# Side-chain changes in a minibinder against a bacterial aldolase-family protein

The target was a bacterial HpcH/HpaI aldolase/citrate lyase domain-containing protein, possibly represented here by a single domain.

Target sequence: MLTSSLKQRMKDGEVLDGRHIPIMTEPEKIRSILDEGSFDFIATDSQHDPFNEERLFHFCRLTDEYEADVIFRIKHTEQAYLIGNMLDLGPTGIEVPQVELETTVDTAINAFYYPQFGKRSWGGASRPVSEHHRGRLDYSQWWKENGILWIQVESINSVTNARKLAKSGVDCVSFGPADLSFSLECYPNHFLKTVEDCVQHVAEQLNDTGVAVCMRGVPPEDKDLYVEMGTTVFINYQ

Starting design, a 74-residue minibinder: MPAIFTEEQLDRFAREHPPRPLPGPPTETEKRVRRVFRRRLRRVGRDPDAEDDLELVEAYVSPYIRGMEELERR

Predicted structure:
Amino acid sequence: MLTSSLKQRMKDGEVLDGRHIPIMTEPEKIRSILDEGSFDFIATDSQHDPFNEERLFHFCRLTDEYEADVIFRIKHTEQAYLIGNMLDLGPTGIEVPQVELETTVDTAINAFYYPQFGKRSWGGASRPVSEHHRGRLDYSQWWKENGILWIQVESINSVTNARKLAKSGVDCVSFGPADLSFSLECYPNHFLKTVEDCVQHVAEQLNDTGVAVCMRGVPPEDKDLYVEMGTTVFINYQ
Amino acid sequence: MPAIFTEEQLDRFAREHPPRPLPGPPTETEKRVRRVFRRRLRRVGRDPDAEDDLELVEAYVSPYIRGMEELERR
């Protein structure tokens, strides 16, 4: 491959465009989208979309034919302990929804990374890239350098705590704009008034950390404004 | 799709958060927040240099910076 890993590009602050593809999309449609190739990664979801593990496995085998990275949002915050099981099915990375607590991030980190950094169990199932590694120790080090862990903040409390939540091992903080709006409506006198205020606030907290900030559903005409706010990772829906 | 601002939000800023001057010369964070807010206003068809909107910029920036500084002291 002629470029840096997605993780390194993200850490370097490169503006990256992801394409959302529902997990249950028909394979020929997936191939059609991948053939266009006008994006840096794929995002897919089990929190609000139909999902089963066999479909995730086959989805990732298909995307691997195109050497395309997949960020998979898990079904529920409380299932962070199952992250390693989902990673064995092939995604490049994980997004954990509705993160509020540092202990949730600790659980996610432990399930995401192999020893000695975390506690992910070695299952043997691996991405095609694993064929280029000399066993589990070599692969586990590669994984530490290439696997991508995101946390999603969706409340004023988690937005104002983002620096503490973005621990070593977290690569990106993203938002749930609708749920964050519900939170903002509960605190009308807070100095953060809009989702955009929250995005800039998180970016300011994280600007010296190497942790990227992601936004979803931004119209193309507004992208440069979000980049100025400090957002470099985008998930686009089509 | 997130809105940059609604007119209701802008009117609320002007009514409910009157400016208190920030002490001292502007920090780099204050400059960025101010610059971004001015761009957000232009995107919705406002002129941040017009007299009415200049006060709006000040009404927004001061509580934002004070809120951030309060959090940093914790």
């Amino acid at each position: 491959m002629l470029t840096s890993s997605l993780k390194q590009r993200m850490k370097d602050g490169e503006v990256l465009d992801g394409r959302h593809i529902p997990i249950m999309t028909e394979p020929e449609k997936i191939r059609s989208i991948l053939d266009e190739g006008s994006f840096d990664f794929i995002a897919t979801d089990s929190q609000h979309d139909p999902f089963n593990e066999e479909r995730l496995f086959h989805f990732c085998r298909l995307t691997d034919e195109y050497e395309a990275d997949v960020i998979f949002r898990i079904k529920h915050t409380e299932q962070a302990y199952l992250i390693g099981n989902m990673l064995d099915l092939g995604p490049t990375g994980i997004e954990v929804p509705q993160v509020e607590l540092e202990t949730t991030v600790d659980t996610a980190i432990n399930a995401f990374y192999y020893p000695q950094f975390g506690k992910r169990s070695w299952g043997g199932a691996s991405r095609p890239v694993s064929e280029h590694h000399r066993g589990r120790l070599d692969y586990s080090q590669w994984w530490k350098e290439n696997g991508i862990l995101w946390i999603q903040v969706e409340s004023i409390n988690s937005v104002t705590n983002a620096r503490k939540l973005a621990k070593s091992g977290v690569d990106c903080v993203s938002f749930g704009p609708a749920d964050l709006s519900f939170s903002l409506e509960c605190y009308p006198n807070h100095f953060l008034k809009t989702v955009e205020d929250c995005v800039q606030h998180v970016a300011e907290q994280l600007n010296d950390t190497g942790v990227a900030v992601c936004m979803r559903g931004v119209p193309p005409e507004d992208k440069d404004l979000y980049v100025e706010m400090g957002t470099t990772v985008f998930i686009n829906y089509q | 799709m997130p809105a940059i601002f609604t007119e209701e939000q802008l009117d609320r800023f002007a009514r409910e958060h009157p400016p208190r001057p920030l002490p001292g010369p502007p920090t780099e964070t204050e400059k960025r927040v101010r610059r971004v807010f001015r761009r957000r206003l232009r995107r919705v068809g406002r002129d941040p240099d017009a007299e009415d909107d200049l006060e709006l910029v000040e009404a927004y920036v001061s509580p934002y910076i004070r809120g951030m500084e309060e959090l940093e002291r914790r």

The site covered a target loop running from Pro188 to Thr194 and helical stretches around Glu196 to Gln205 and Asp222 to Met229. It mixed acidic side chains with hydrophobic ones such as Phe191 and Leu225. All structures and outcomes came from a structure prediction model, and real binding may differ.

Each trial changed the best design so far, called the current lead, and was compared with it.

## Trial 1: Arg40→Ile and Leu71→His

Arg40→Ile with Leu71→His ranked far worse than the starting design. Arg40, in binder helix 2, had formed a salt bridge with target Asp197 and a hydrogen bond to Thr194. Leu71, in helix 3, had rested against target Thr160 and Phe191. The variant could not be placed reliably, perhaps because isoleucine cannot make those polar bonds, although histidine may also have disturbed the packing.

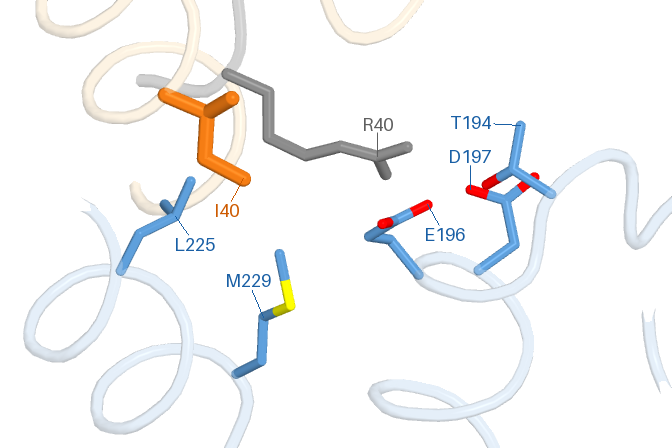
Arg40→Ile overlaid on the earlier pose near target Thr194 and Asp197, with the old side chain gray, the new one orange and target residues blue. In every panel, a dashed line is a polar contact in that particular model; the text follows the consensus of the predictions, so the two can differ.

## Trial 2: Arg12→Glu and Arg40→Tyr

Arg12→Glu and Arg40→Tyr were predicted to be very harmful, leaving no dependable pose. Binder Arg12, in helix 1, had made no steady target contact. Suspicion therefore fell on position 40, where both replacements had removed the positive charge facing target Asp197.

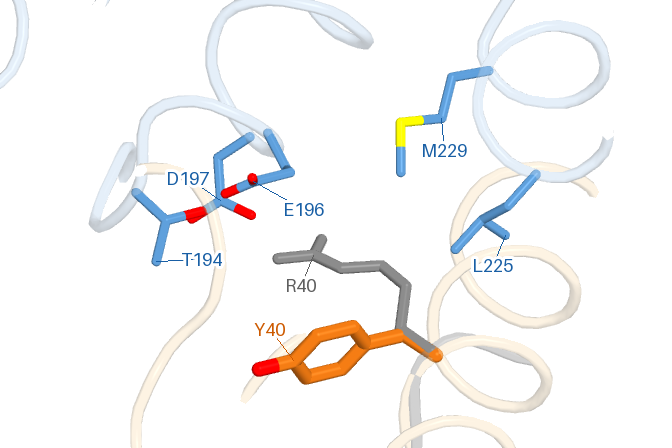
Arg40→Tyr overlaid on the earlier pose near target Thr194, Asp197 and Met229.

## Trial 3: Met1→Leu and His17→Gln

Met1→Leu and His17→Gln made the design much less likely to bind, by the model. In the binder's loops, Met1 had only grazed the target, whereas His17 had hydrogen-bonded to target Lys193 and lain against it. Losing the histidine ring may have mattered, but the new complex was too uncertain to tell.

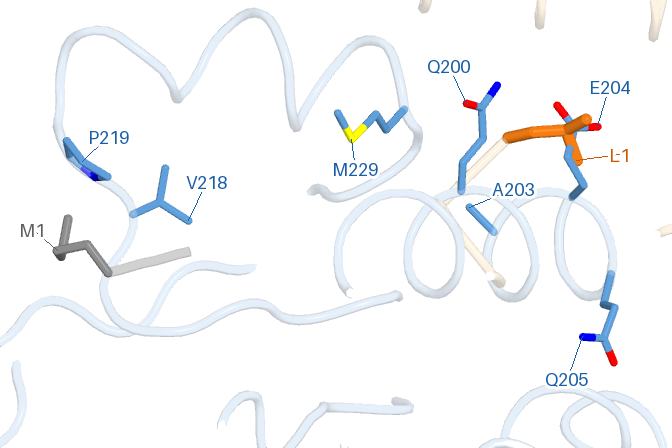
Met1→Leu overlaid on the earlier pose, with target Val218 and Pro219.

## Trial 4: Ile4→Leu and Arg39→Asp

Ile4→Leu with Arg39→Asp ranked better and became the current lead. In the binder's opening loop, Leu4 kept isoleucine's contact with target Leu225 and also reached Glu196. In helix 2, Asp39 gave up arginine's salt bridges to target Asp224 and Glu228 and put a negative charge beside Glu228. That looked unfavorable, so the contacts did not readily explain the gain, unless leucine's extra packing outweighed it.

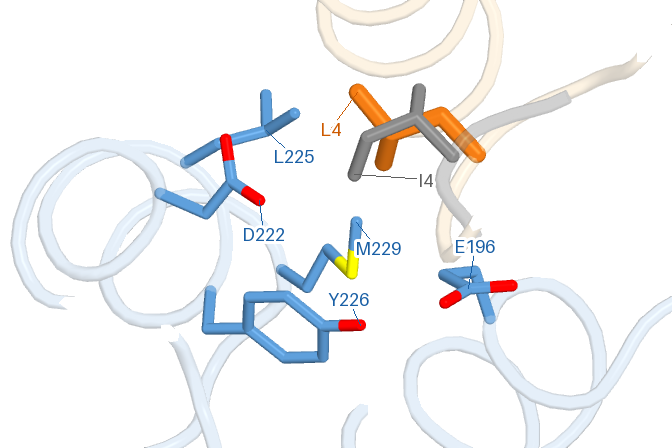
Ile4→Leu with target Glu196, Leu225 and Tyr226.

## Trial 5: Ala3→Arg and Asp39→Leu

Ala3→Arg and Asp39→Leu were predicted to be harmful and were not kept. Binder Ala3 had brushed target Glu196 and Tyr226, while arginine found no steady partner. Binder Leu39 removed the like-charge pairing with target Glu228 and leaned on Leu225 instead. These contacts gave no clear reason for the decline.

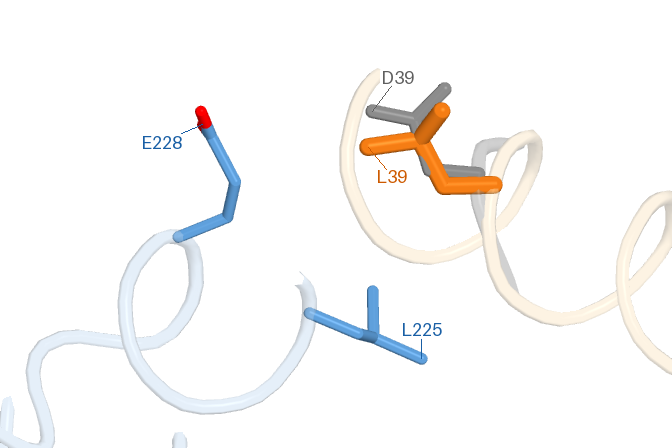
Asp39→Leu with target Leu225 and Glu228.

## Trial 6: Gly67→Ser and Met68→Leu

Gly67→Ser and Met68→Leu, both in helix 3, were predicted to be helpful and were carried forward. Glycine had scarcely reached target Phe191, but serine sat against it and hydrogen-bonded to His201. Binder Leu68 traded methionine's contact with target Phe191 for His201 and kept Glu204. Target Phe191 also gained binder His17 and Pro63 as neighbors while losing Leu71. The new hydrogen bond, the rearranged packing or both may have helped.

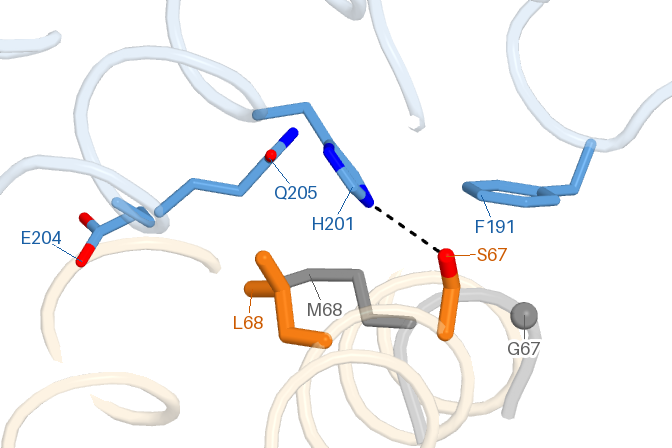
Gly67→Ser and Met68→Leu with target Phe191, His201 and Glu204.

## Trial 7: Val36→Ala and Asp39→Glu

Val36→Ala with Asp39→Glu ranked far below the current lead, with no trustworthy placement. Val36, in binder helix 2, had nestled among target Gln200, Glu228 and Met229. Alanine probably filled that space poorly, while glutamate kept a negative charge near target Glu228. The two effects could not be separated.

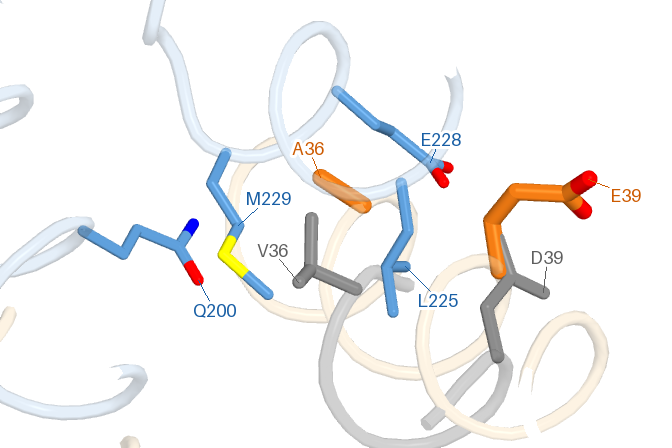
Val36→Ala and Asp39→Glu overlaid on the earlier pose near target Gln200, Glu228 and Met229.

## Trial 8: Phe5→Met and Glu16→Ser

With Phe5→Met and Glu16→Ser, the model judged binding much less likely and could not settle on a pose. Binder Phe5 had lain against target Thr194, and Glu16, in helix 1, had formed a salt bridge with target Lys193. Losing either the rigid ring or the charge pair could have loosened the hold on this target loop.

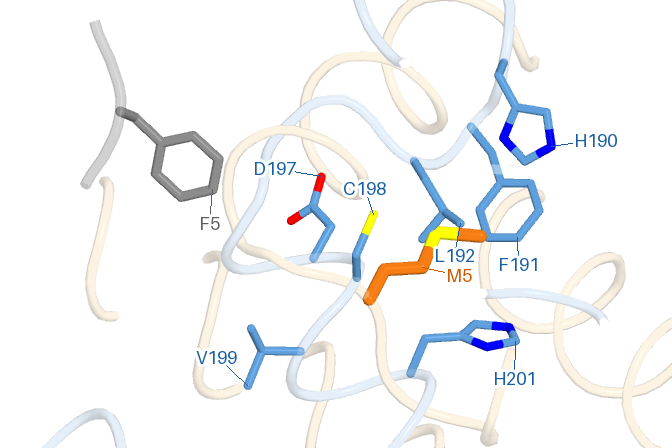
Phe5→Met overlaid on the earlier pose, with target Phe191, Leu192 and Asp197.

## Trial 9: Arg32→Lys and Leu71→Met

Arg32→Lys and Leu71→Met were predicted to be very harmful. Binder Arg32 had paired with target Glu204, and binder Leu71 had touched target Thr160 and Gln205. Both changes preserved chemical class, yet the pose became unreliable, suggesting that side-chain shape mattered at one or both positions.

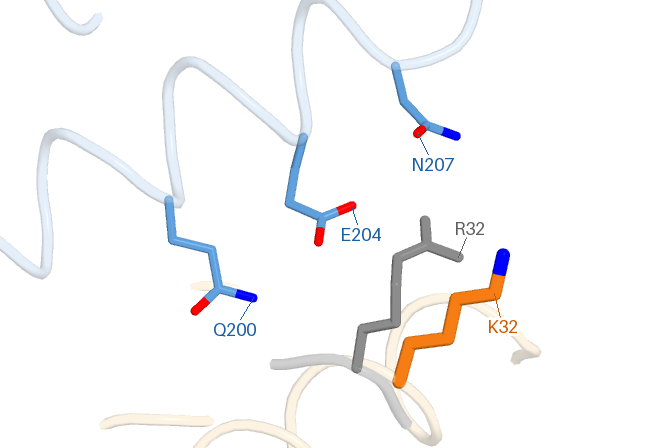
Arg32→Lys overlaid on the earlier pose near target Gln200, Glu204 and Asn207.

## Trial 10: Arg35→Gln and Pro63→Ala

Arg35→Gln with Pro63→Ala ranked far worse and gave no convincing complex. In helix 2, neutral glutamine could not replace arginine's salt bridge to target Glu228. In helix 3, alanine offered less surface than proline to target Phe191. Either loss may have been responsible.

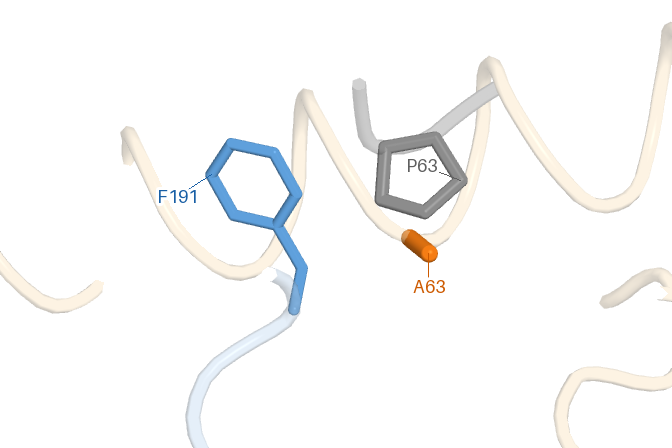
Pro63→Ala with target Phe191.

## Trial 11: Gln9→Leu and Glu16→Ala

Gln9→Leu and Glu16→Ala, both in helix 1, made binding much less likely by the model and left the pose uncertain. Binder Gln9 had only skimmed target Lys193 and Thr194. As in trial 8, binder Glu16 and its salt bridge to target Lys193 were removed, making that the likelier cause.

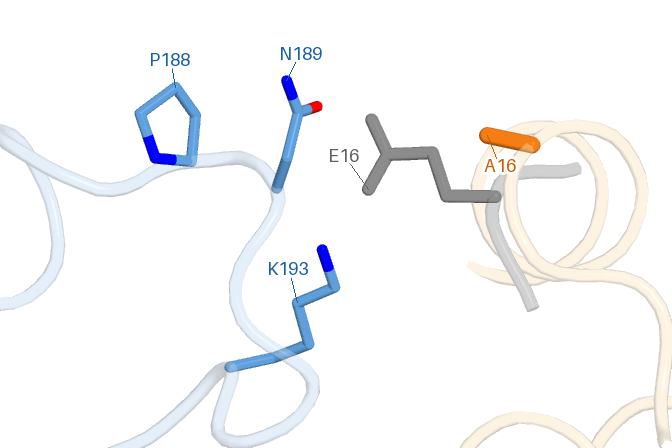
Glu16→Ala overlaid on the earlier pose near target Pro188, Asn189 and Lys193.

## Trial 12: Arg32→Val and Tyr64→Leu

Arg32→Val and Tyr64→Leu were predicted to be strongly harmful, and no reliable pose emerged. Tyr64, in binder helix 3, had lain among target Phe191, Leu192, Asp197, Gln200 and His201, hydrogen-bonding to the target backbone. Leucine lacks both its ring and its hydroxyl, while valine at position 32 could not pair with target Glu204. Both losses plausibly contributed.

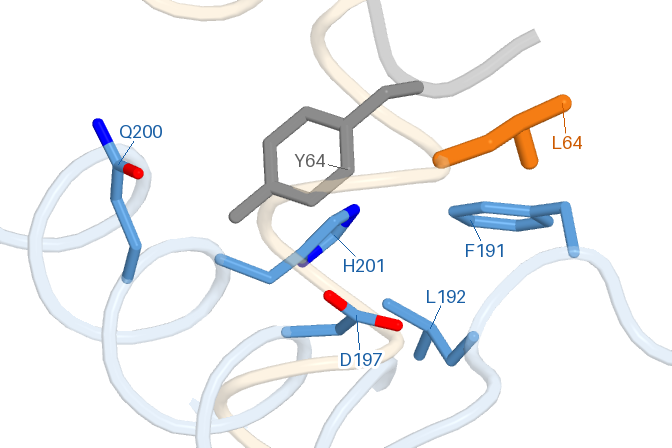
Tyr64→Leu overlaid on the earlier pose near target Phe191, Asp197 and His201.

## Trial 13: Glu16→Leu and Arg43→Phe

Glu16→Leu with Arg43→Phe ranked far worse, so the trial 6 design remained the current lead. Arg43, in binder helix 2, had formed a salt bridge with target Asp222 and a hydrogen bond to the Glu221 backbone. Binder Glu16 had paired with target Lys193. Facing both charged partners with hydrophobic groups may explain why the model found no secure placement.

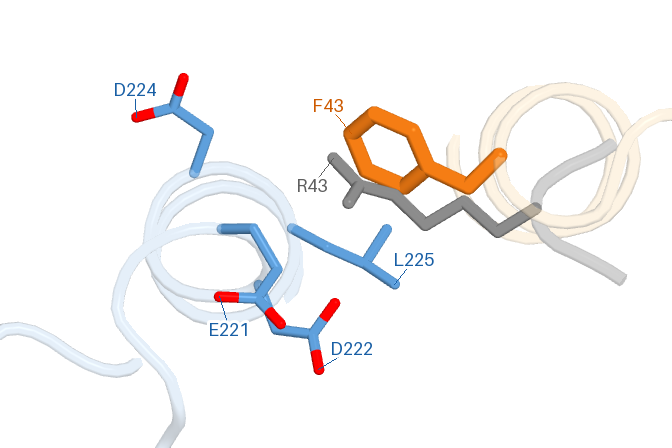
Arg43→Phe overlaid on the earlier pose near target Glu221, Asp222 and Leu225.

## Trial 14: Arg12→Asn and Asp39→Lys

Arg12→Asn with Asp39→Lys ranked far better and became the current lead. Binder position 12 lost only a glancing contact with target Pro188. Lys39 replaced the like-charge pairing at target Glu228 with a salt bridge and lay against Leu225. Binder Arg40 and Arg43 both left target Leu225 and gained salt bridges to Glu196, with Arg43 also losing its backbone hydrogen bond.

This network plausibly drove the gain, though neither change was tested alone. Charge at position 39 could not be the whole story, because trial 4 had improved while replacing arginine with aspartate.

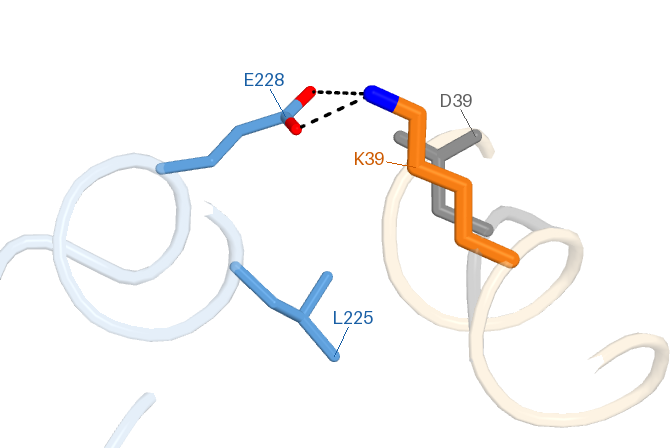
Asp39→Lys with target Leu225 and Glu228.

## Trial 15: Phe5→Met and Pro63→Tyr

Phe5→Met and Pro63→Tyr were predicted to be very harmful. Binder Phe5 had by now spanned target Lys193, Thr194 and Asp197, but methionine kept only Thr194. Tyr63 still touched target Phe191, as proline had. Elsewhere, binder Phe13 lost its packing against target Phe191 and Lys193, and binder Glu16 lost its salt bridge. Either change may have shifted helix 1 away from the target loop.

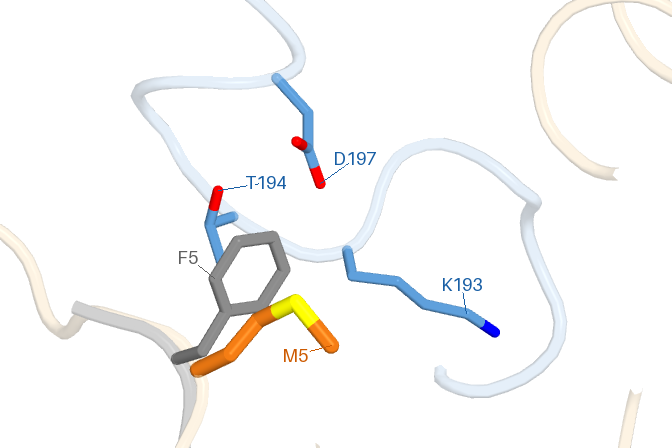
Phe5→Met with target Lys193, Thr194 and Asp197.

## Trial 16: Thr29→Arg and Ser67→Leu

Thr29→Arg and Ser67→Leu left the design far less likely to bind, by the model, and without a credible pose. Thr29, in binder helix 2, had hydrogen-bonded to target Glu204, and binder Ser67 to target His201. Both changes swapped a small hydroxyl-bearing side chain for a bulky one, possibly crowding the interface.

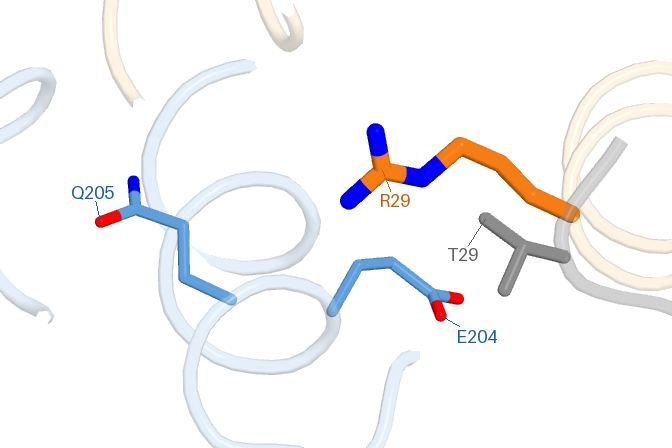
Thr29→Arg overlaid on the earlier pose near target Glu204 and Gln205.

## The final design

The best design came from trial 14. It carried Ile4→Leu, Arg12→Asn, Arg39→Lys (by way of aspartate), Gly67→Ser and Met68→Leu. It ranked far better than the start, and its interface was predicted with confidence.

Final sequence: MPALFTEEQLDNFAREHPPRPLPGPPTETEKRVRRVFRKRLRRVGRDPDAEDDLELVEAYVSPYIRSLEELERR

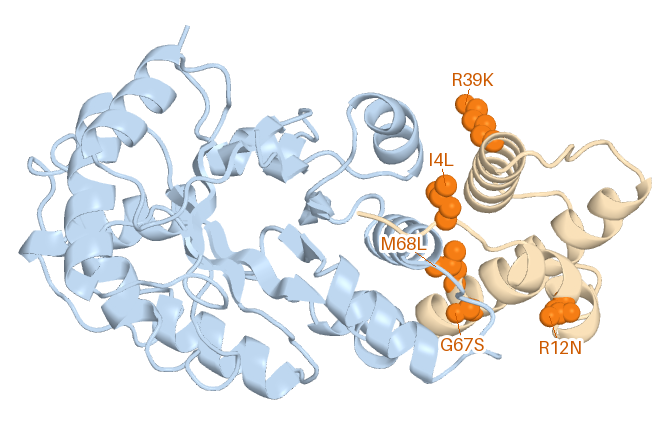
The final complex, with the target pale blue, the binder pale orange and side chains that differ from the start as orange spheres.

## What the predictions favored

Along binder helix 2, the predictions favored positive side chains facing the target's acids: Arg32 at Glu204, Arg35 and Lys39 at Glu228, Arg40 at Glu196 and Asp197, and Arg43 at Glu196 and Asp222. Binder Val36 supplied compact hydrophobic packing among them, and Thr29 a small hydrogen-bonding group.

Around target Phe191 and His201, they favored the binder's aromatic Tyr64, small polar Ser67 and nonpolar Pro63 and Leu68. The target loop around Lys193 was best served by rings at binder positions 5, 13 and 17 and an acid at 16.

Designs ranked poorly when they neutralized the charges at binder positions 16, 32, 35, 40 or 43, shrank Val36, replaced Phe5 or Tyr64 with nonaromatic residues, or enlarged Thr29 and Ser67. Because every trial paired two changes, these preferences for individual positions remained inferences.